The target is 5-formyltetrahydrofolate cyclo-ligase from Sporomusaceae.

Target sequence: MEINKNAKMEMRKSILAVRRGLTREEVAAGSKRFAEHLCDWPVYKAAKNIMLYLAMPDEPHLEQVITHALAAGKTVCVPHMRETRGLMDAAIIADLNDLVVGQFNLLTPNPSTLKLLEPGELDLIVVPGVAYDKAGRRLGMGAGYYDRFLLKANKAELIGAAWAAQILATVPTDEHDRPVNYLLTEDGIFTCREGTM

Starting nanobody (each chain is numbered sequentially): EVQLVESGGGLVQPGGSLRLSCTASGMDYGIVNMGWYRQAPGNQRELAATISFNDITNYADSVKGRFTISRDKNTVYLQMNSLKPEDTAVYYCHLAIMEFDGEFEQYWGQGTQVTVSS

The two are predicted to dock like this:
């Protein structure tokens, strides 16, 4: 338990240092490729109810995907963090103007017009992470928001979103964590493979 | 640990200009947002100008068009033009970072006096 926490912390430090080294131009260019791969993907095209994260500055940005999904008539959800730490909801948005600038200039769903979708109704979730391996194991920031949320999102296909440099040979996880089914990087979309026959 | 190094304040005549700077160091993870809040005597501390790592800016209405915030890595600059007596305040550098456990931490500089008077 203590050893696993230390290994996770060291991995987070190493990967986030690489991510902090990305320039704004690199993030913008990579985010464009991210959106092109995701929007051309048949699973995305077929999905009716999707959840897309609101990116931290050094994460792949999804505004282009949000715009595309809304124009295609999909129900688009973004995270809404509850007052209780580690808990979040899927908040429905109708366009990017439903997002407001919140604390620390971070975009958040407008709390005055909040509309929620039940997690079990989601068809596809784009899941952020600090690190992934090719079996779909995910290392998050440590607060457990997605770990708890994904337990409630039983139907959805899960695609992990990260830069190619965040894909490692192995990622330490708990046996109760749900791996993602696919990985999305700036280089494309990959099906996760472990225990596949 | 986390440190903020501020510079650039002073005394200036109305219509003049000043440039503030603030450099952050000692973080284990990256900056989310940086900038300045200001506090005039007898008033509450209020936002003047902030900028995120992704260049989203936020200005108080009272400074829009006169103040420009910019950043270069861990340093932010506030160019203050067309200064007015009501801009007289202590300007505090503010830093928000994200820690490994997903929590945000805030840090404040020691404050830089800006005085605009004839």
């Amino acid at each position: 338990m203590e050893i696993n926490k230390n290994a996770k912390m060291e991995m987070r430090k190493s990967i986030l240092a690489v991510r902090r080294g990305l320039t704004r131009e690199e993030v913008a260019a990579g985010s464009k490729r991210f959106a092109e791969h995701l929007c051309d993907w048949p699973v995305y095209k077929a999905a009716k109810n999707i959840m897309l994260y609101l990116a931290m500055p050094d994460e792949p940005h999804l505004e282009q995907v949000i715009t595309h999904a809304l124009a295609a008539g999909k129900t688009v959800c973004v995270p809404h963090m509850r007052e209780t730490r580690g808990l979040m909801d899927a908040a429905i948005i109708a366009d990017l103007n439903d997002l407001v600038v919140g604390q620390f200039n971070l975009l958040t769903p407008n709390p005055s017009t909040l509309k929620l979708l039940e997690p079990g109704e989601l068809d596809l979730i784009v899941v952020p992470g600090v690190a992934y391996d090719k079996a779909g194991r995910r290392l998050g920031m440590g607060a457990g928001y997605y770990d708890r949320f994904l337990l409630k999102a039983n139907k959805a296909e899960l695609i992990g979103a990260a830069w190619a440099a965040q894909i490692l040979a192995t990622v330490p996880t708990d046996e109760h964590d749900r791996p993602v089914n696919y990985l999305l990087t700036e280089d494309g979309i990959f099906t996760c493979r472990e225990g596949t026959m | 640990e986390v440190q903020l190094v501020e510079s650039g304040g002073g005394l200036v005549q109305p219509g003049g200009s000043l440039r503030l700077s603030c450099t952050a160091s000692g973080m284990d993870y990256g900056i989310v947002n940086m900038g300045w809040y200001r506090q005039a005597p007898g008033n509450q501390r209020e936002l003047a100008a902030t900028i995120s790592f992704n260049d989203i800016t936020n200005y108080a209405d009272s400074v829009k068009g006169r103040f420009t915030i910019s950043r270069d890595k861990n340093t932010v600059y506030l160019q203050m033009n067309s200064l007015k007596p009501e801009d007289t305040a202590v300007y505090y550098c503010h830093l928000a970072i994200m820690e490994f456990d997903g929590e945000f931490e805030q840090y404040w500089g020691q404050g830089t006096q800006v005085t605009v008077s004839s």

All the structures and binding changes here are computed predictions, not experimental observations.

## Phe104Asn in CDR3

Per the model, Phe104Asn probably impairs recognition of the target. The binder's Phe104 rests against the target's own Phe104 and Leu106, a hydrophobic patch well suited to an aromatic ring. With the smaller, polar asparagine, the complex has no reliable predicted pose, so the new contacts can't be read. Losing that nonpolar packing is the likely cost, and the starting design remains the incumbent.

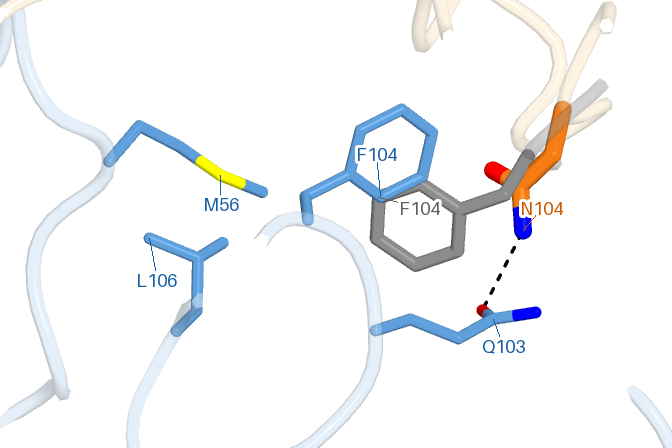
Phe104Asn near target Met56, Phe104 and Leu106, with the old side chain in gray, the new one in orange and target residues in blue. Here and below, any dashes link polar atoms that lie close in one sampled model; only those that persist from model to model count as bonds in the text.

## Gly102Phe in CDR3

Predicted affinity improves with Gly102Phe. Glycine only grazes target Met141, whereas the new ring settles against target Met81 and Tyr145, both good partners for an aromatic side chain.

Other contacts shift too. Binder Asp101 gives up its salt bridge and backbone hydrogen bond to target Arg85 and leans on Met141, while binder Asp28 picks up target Lys13 and Arg20. The added packing plausibly outweighs the losses, and this mutant becomes the incumbent.

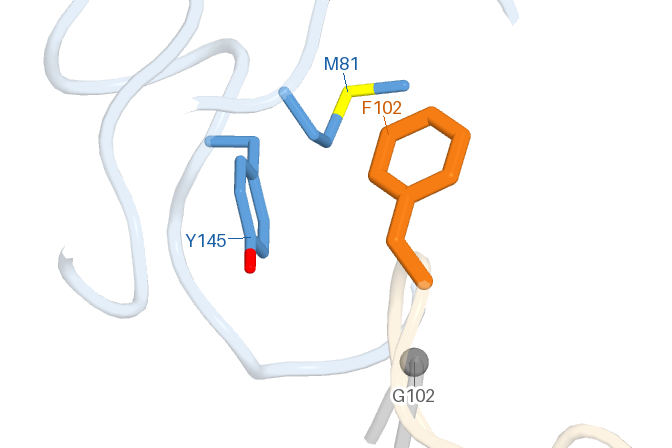
Gly102Phe beside target Met81 and Tyr145, with the old binder laid onto the new pose.

## Tyr29Ser in CDR1

Tyr29Ser comes out favorable in the prediction. Tyrosine lies against target Leu16 and Met141, while serine only brushes Arg20. The contacts don't explain why giving up that packing helps, though the bulky ring may carry a cost they don't reveal. Ser29 is carried forward.

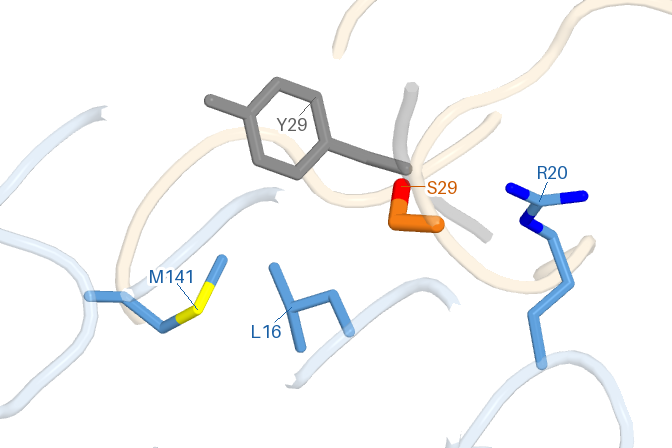
Tyr29Ser with target Leu16, Arg20 and Met141.

## Asn33Val in CDR1

The modelled interaction suffers with Asn33Val. Both side chains sit against target Phe104 and Asn105, but only asparagine can hydrogen-bond to Asn105. Several smaller contacts come and go elsewhere, including the loss of binder Ser52's packing on Asn105. The missing hydrogen bond is the simplest explanation, and Asn33 stays.

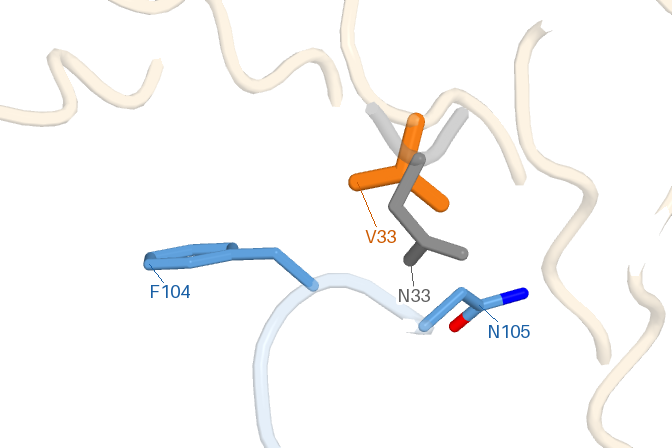
Asn33Val against target Phe104 and Asn105.

## Gly30Pro in CDR1

For Gly30Pro, predicted binding holds about steady. Glycine lightly touches target Pro57 and Asp58, and proline is just as peripheral beside Arg19 and Asp58. Binder Asp101 gains a hydrogen bond to the backbone of target Met141, while binder Phe53 loses target Met56. These changes may roughly cancel, and the incumbent keeps its glycine.

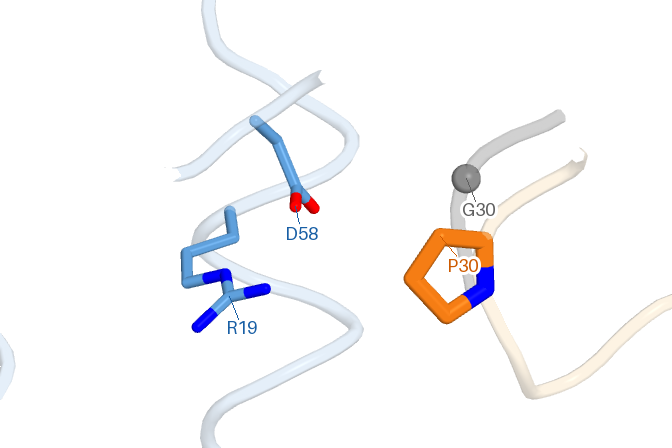
Gly30Pro near target Arg19 and Asp58.

## Asn58Lys in CDR2

Against the incumbent, Asn58Lys is expected to bind more weakly. Old and new side chains alike make only glancing contact with target Asn105. The visible change is at binder Asn33, which loses its hydrogen bond and packing with Asn105 and bonds to the backbone of target Phe104 instead. The swap may therefore act indirectly, by unsettling the polar network around Asn105. It is dropped.

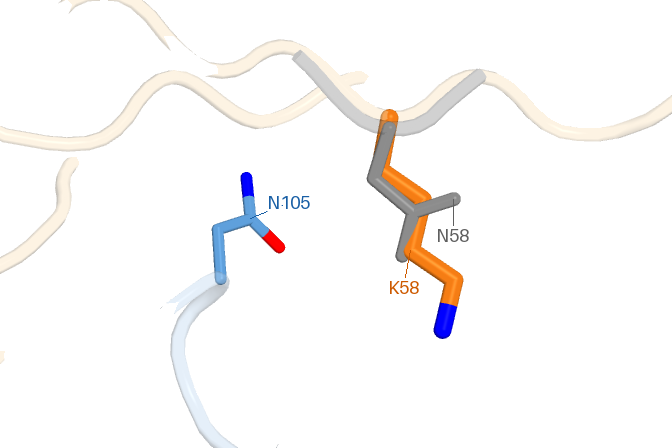
Asn58Lys next to target Asn105.

## Ser52Asn in CDR2

The model suggests that Ser52Asn weakens recognition. Asparagine keeps serine's packing on target Asn105 and adds a hydrogen bond to that residue's backbone, and binder Asp101 gains one to the backbone of target Met141. But binder Ile56 loses its packing on target Val101, Asn105 and Leu107. The larger side chain seems to win its bond at a neighbor's expense, so Ser52 stays.

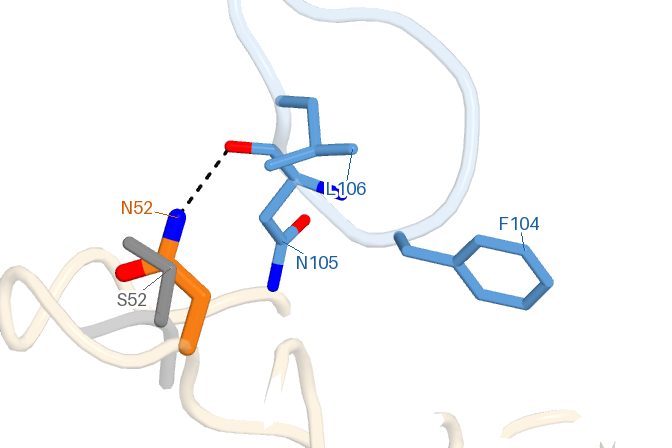
Ser52Asn with target Phe104, Asn105 and Leu106.

## Asn58Leu in CDR2

Computed affinity falls sharply with Asn58Leu. The original asparagine hardly reaches target Asn105, yet the leucine mutant yields no trustworthy pose, leaving no contacts to explain the drop. Since both a charged and a hydrophobic replacement fare worse, asparagine may help support the local structure. It is retained.

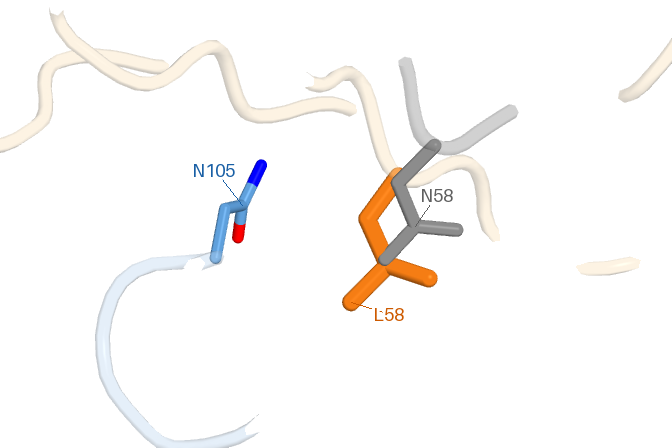
Asn58Leu near target Asn105.

## Phe53Thr in CDR2

Phe53Thr is predicted to be unfavorable. Phenylalanine spans Met56 and Pro57 in a target loop, while the shorter threonine reaches only Pro57. This nonpolar surface appears to reward a side chain broad enough to cover both, and Phe53 stays.

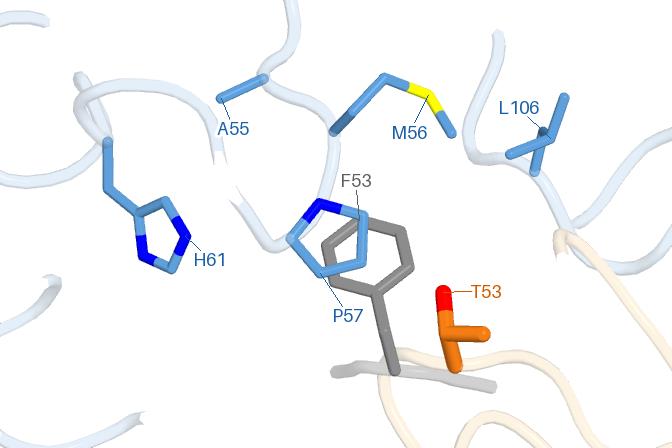
Phe53Thr by target Ala55, Met56 and Pro57.

## Asn54Arg in CDR2

The predicted interaction benefits from Asn54Arg. Asparagine has no consistent contact with the target. Arginine, long and positively charged, forms a salt bridge with target Glu63 and a hydrogen bond to the backbone of Ala55.

The contacts around target Arg20 also reshuffle: binder Met27 lets go, Ser29 and Met98 form hydrogen bonds, and Glu99 makes a salt bridge. Arginine's own new bonds are the likeliest source of the gain, and this mutant takes over as the incumbent.

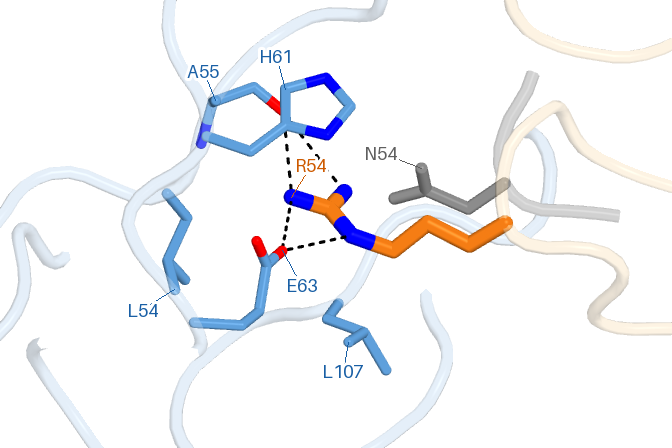
Asn54Arg with target Ala55, Glu63 and Leu107.

## Glu99Leu in CDR3

For Glu99Leu, modelled binding is higher. Glutamate's salt bridge with target Arg20 disappears, and leucine only skims target Met141, so the side chain's own contacts don't explain the result.

Arg20 changes partners, however, releasing binder Ser29 and Met98 and bonding to the backbones of binder Met27 and Asp28. Binder Phe53 also gains target Ala55, while Phe100 loses target Met9. Removing the charge may let CDR1 seat better against Arg20. Leu99 joins the incumbent.

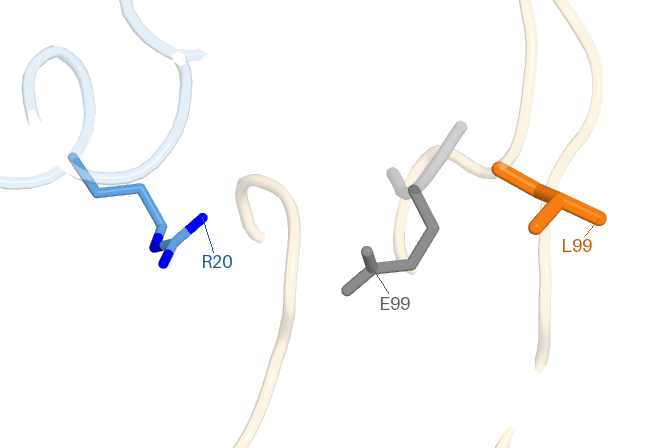
Glu99Leu near target Arg20.

## Phe100Arg in CDR3

Next to the incumbent, Phe100Arg is predicted to bind far more weakly. Phenylalanine lies on the target's loop at Gly142 and Ala143. Arginine keeps only Ala143 and brings its positive charge close to target Arg85. Farther off, binder Asn33 loses its hold on target Asn105, and binder Arg54 loses its packing on target Leu107.

New hydrogen bonds to the target backbone, from Asn33 and Asp101, don't appear to compensate. Charge repulsion and lost packing probably both contribute, and the swap is discarded.

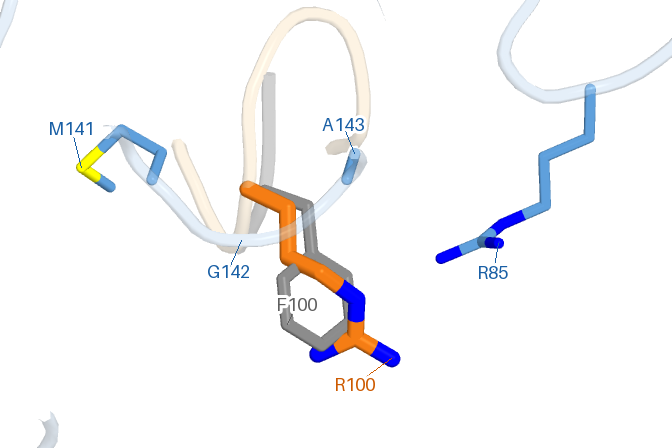
Phe100Arg with target Arg85, Gly142 and Ala143.

## Glu103Gln in CDR3

According to the model, Glu103Gln severely impairs recognition. Glutamate packs against target Arg85 and forms a salt bridge with it. Glutamine, nearly the same shape but neutral, scarcely touches it, and binder Met98 also loses target Met141. Such a conservative swap points to the negative charge as the feature that matters. Glu103 stays.

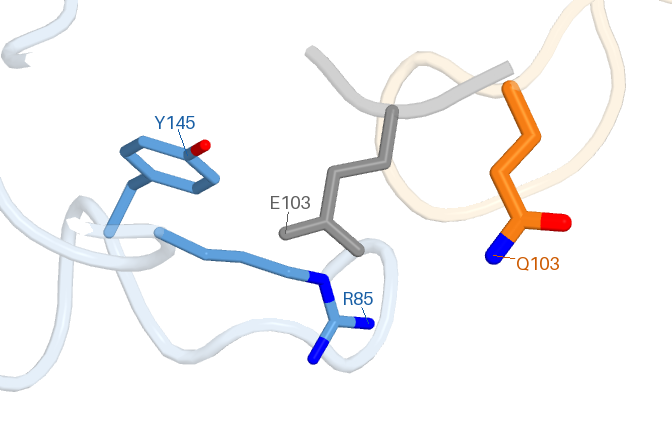
Glu103Gln beside target Arg85 and Tyr145.

## Arg54Ile in CDR2

Predicted affinity drops steeply with Arg54Ile. Isoleucine preserves arginine's packing on target Leu107, but it can replace neither the salt bridge to Glu63 nor the hydrogen bond to the Ala55 backbone. Binder Val32 also slips off target Pro57. Together with the earlier asparagine comparison, this suggests that arginine's charged tip supplies the benefit, and Arg54 is kept.

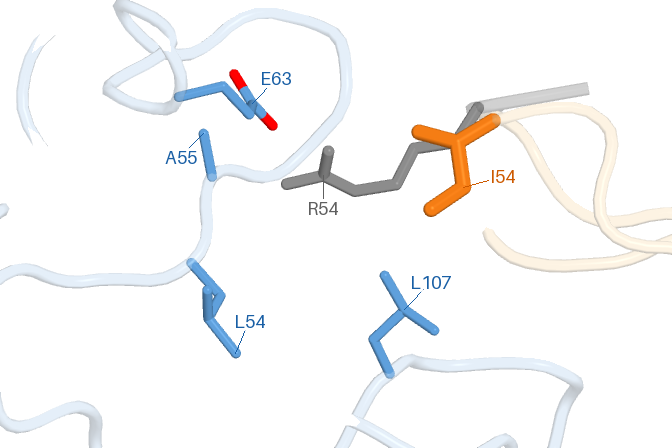
Arg54Ile with target Ala55, Glu63 and Leu107.

## Gly30Pro revisited

In the current incumbent, Gly30Pro is computed to be unfavorable. Glycine sits lightly against target Arg20, Pro57 and Asp58. Proline packs more closely on Pro57, but binder Val32 loses that same contact, and binder Met27 loses its backbone hydrogen bond to Arg20.

The swap was about neutral before Arg54 and Leu99 arrived, so its effect seems to depend on context. A rigid proline may fit poorly with the way CDR1 now sits. Gly30 stays.

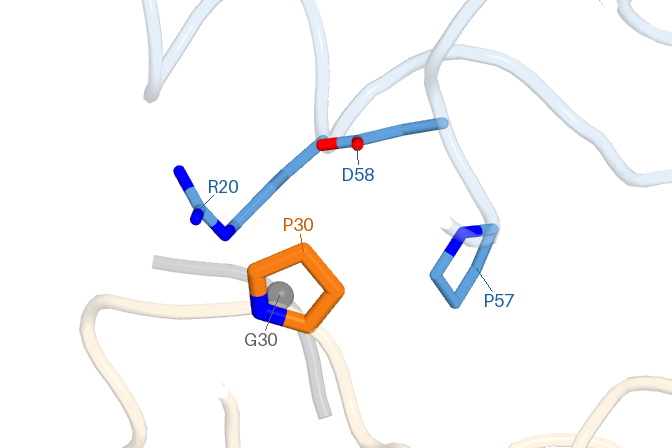
Gly30Pro near target Arg20, Pro57 and Asp58.

## What this target wants

The best design overall is Tyr29Ser/Asn54Arg/Glu99Leu/Gly102Phe, which has a confidently modelled interface and is predicted to bind far better than the starting nanobody.

Final sequence: EVQLVESGGGLVQPGGSLRLSCTASGMDSGIVNMGWYRQAPGNQRELAATISFRDITNYADSVKGRFTISRDKNTVYLQMNSLKPEDTAVYYCHLAIMLFDFEFEQYWGQGTQVTVSS

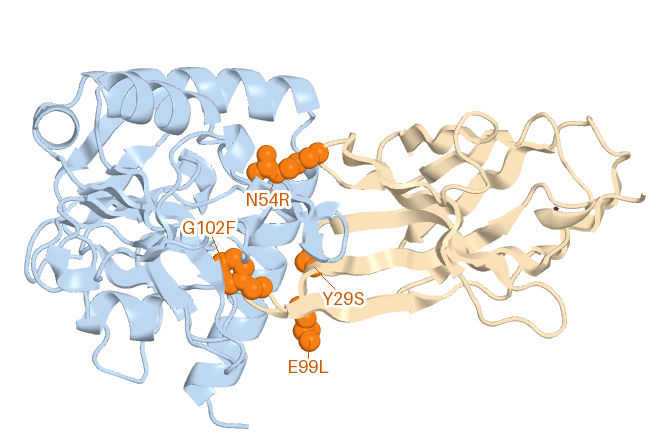
The final complex, with the target in pale blue, the binder in pale orange and side chains that differ from the start as orange spheres.

The predictions favor aromatic side chains on the target's nonpolar surfaces. Binder Phe53 covers the Ala55 to Pro57 loop, Phe100 lies on Gly142 and Ala143, Phe102 meets Met81 and Tyr145, and Phe104 rests on the target's Met56, Phe104 and Leu106.

They also favor well-placed charges: binder Arg54 opposite target Glu63, and binder Glu103 opposite target Arg85. Around target Asn105, they prefer Asn33, a small Ser52 that leaves Ile56's packing intact, and Asn58. Near target Arg20, they favor serine over tyrosine at binder position 29, leucine over glutamate at 99, and a flexible Gly30.

The changes to avoid, on these predictions, are replacing the interface rings with polar side chains, bringing positive charge near target Arg85, removing the charge at binder position 54 or 103, and adding a local contact that displaces a neighbor's.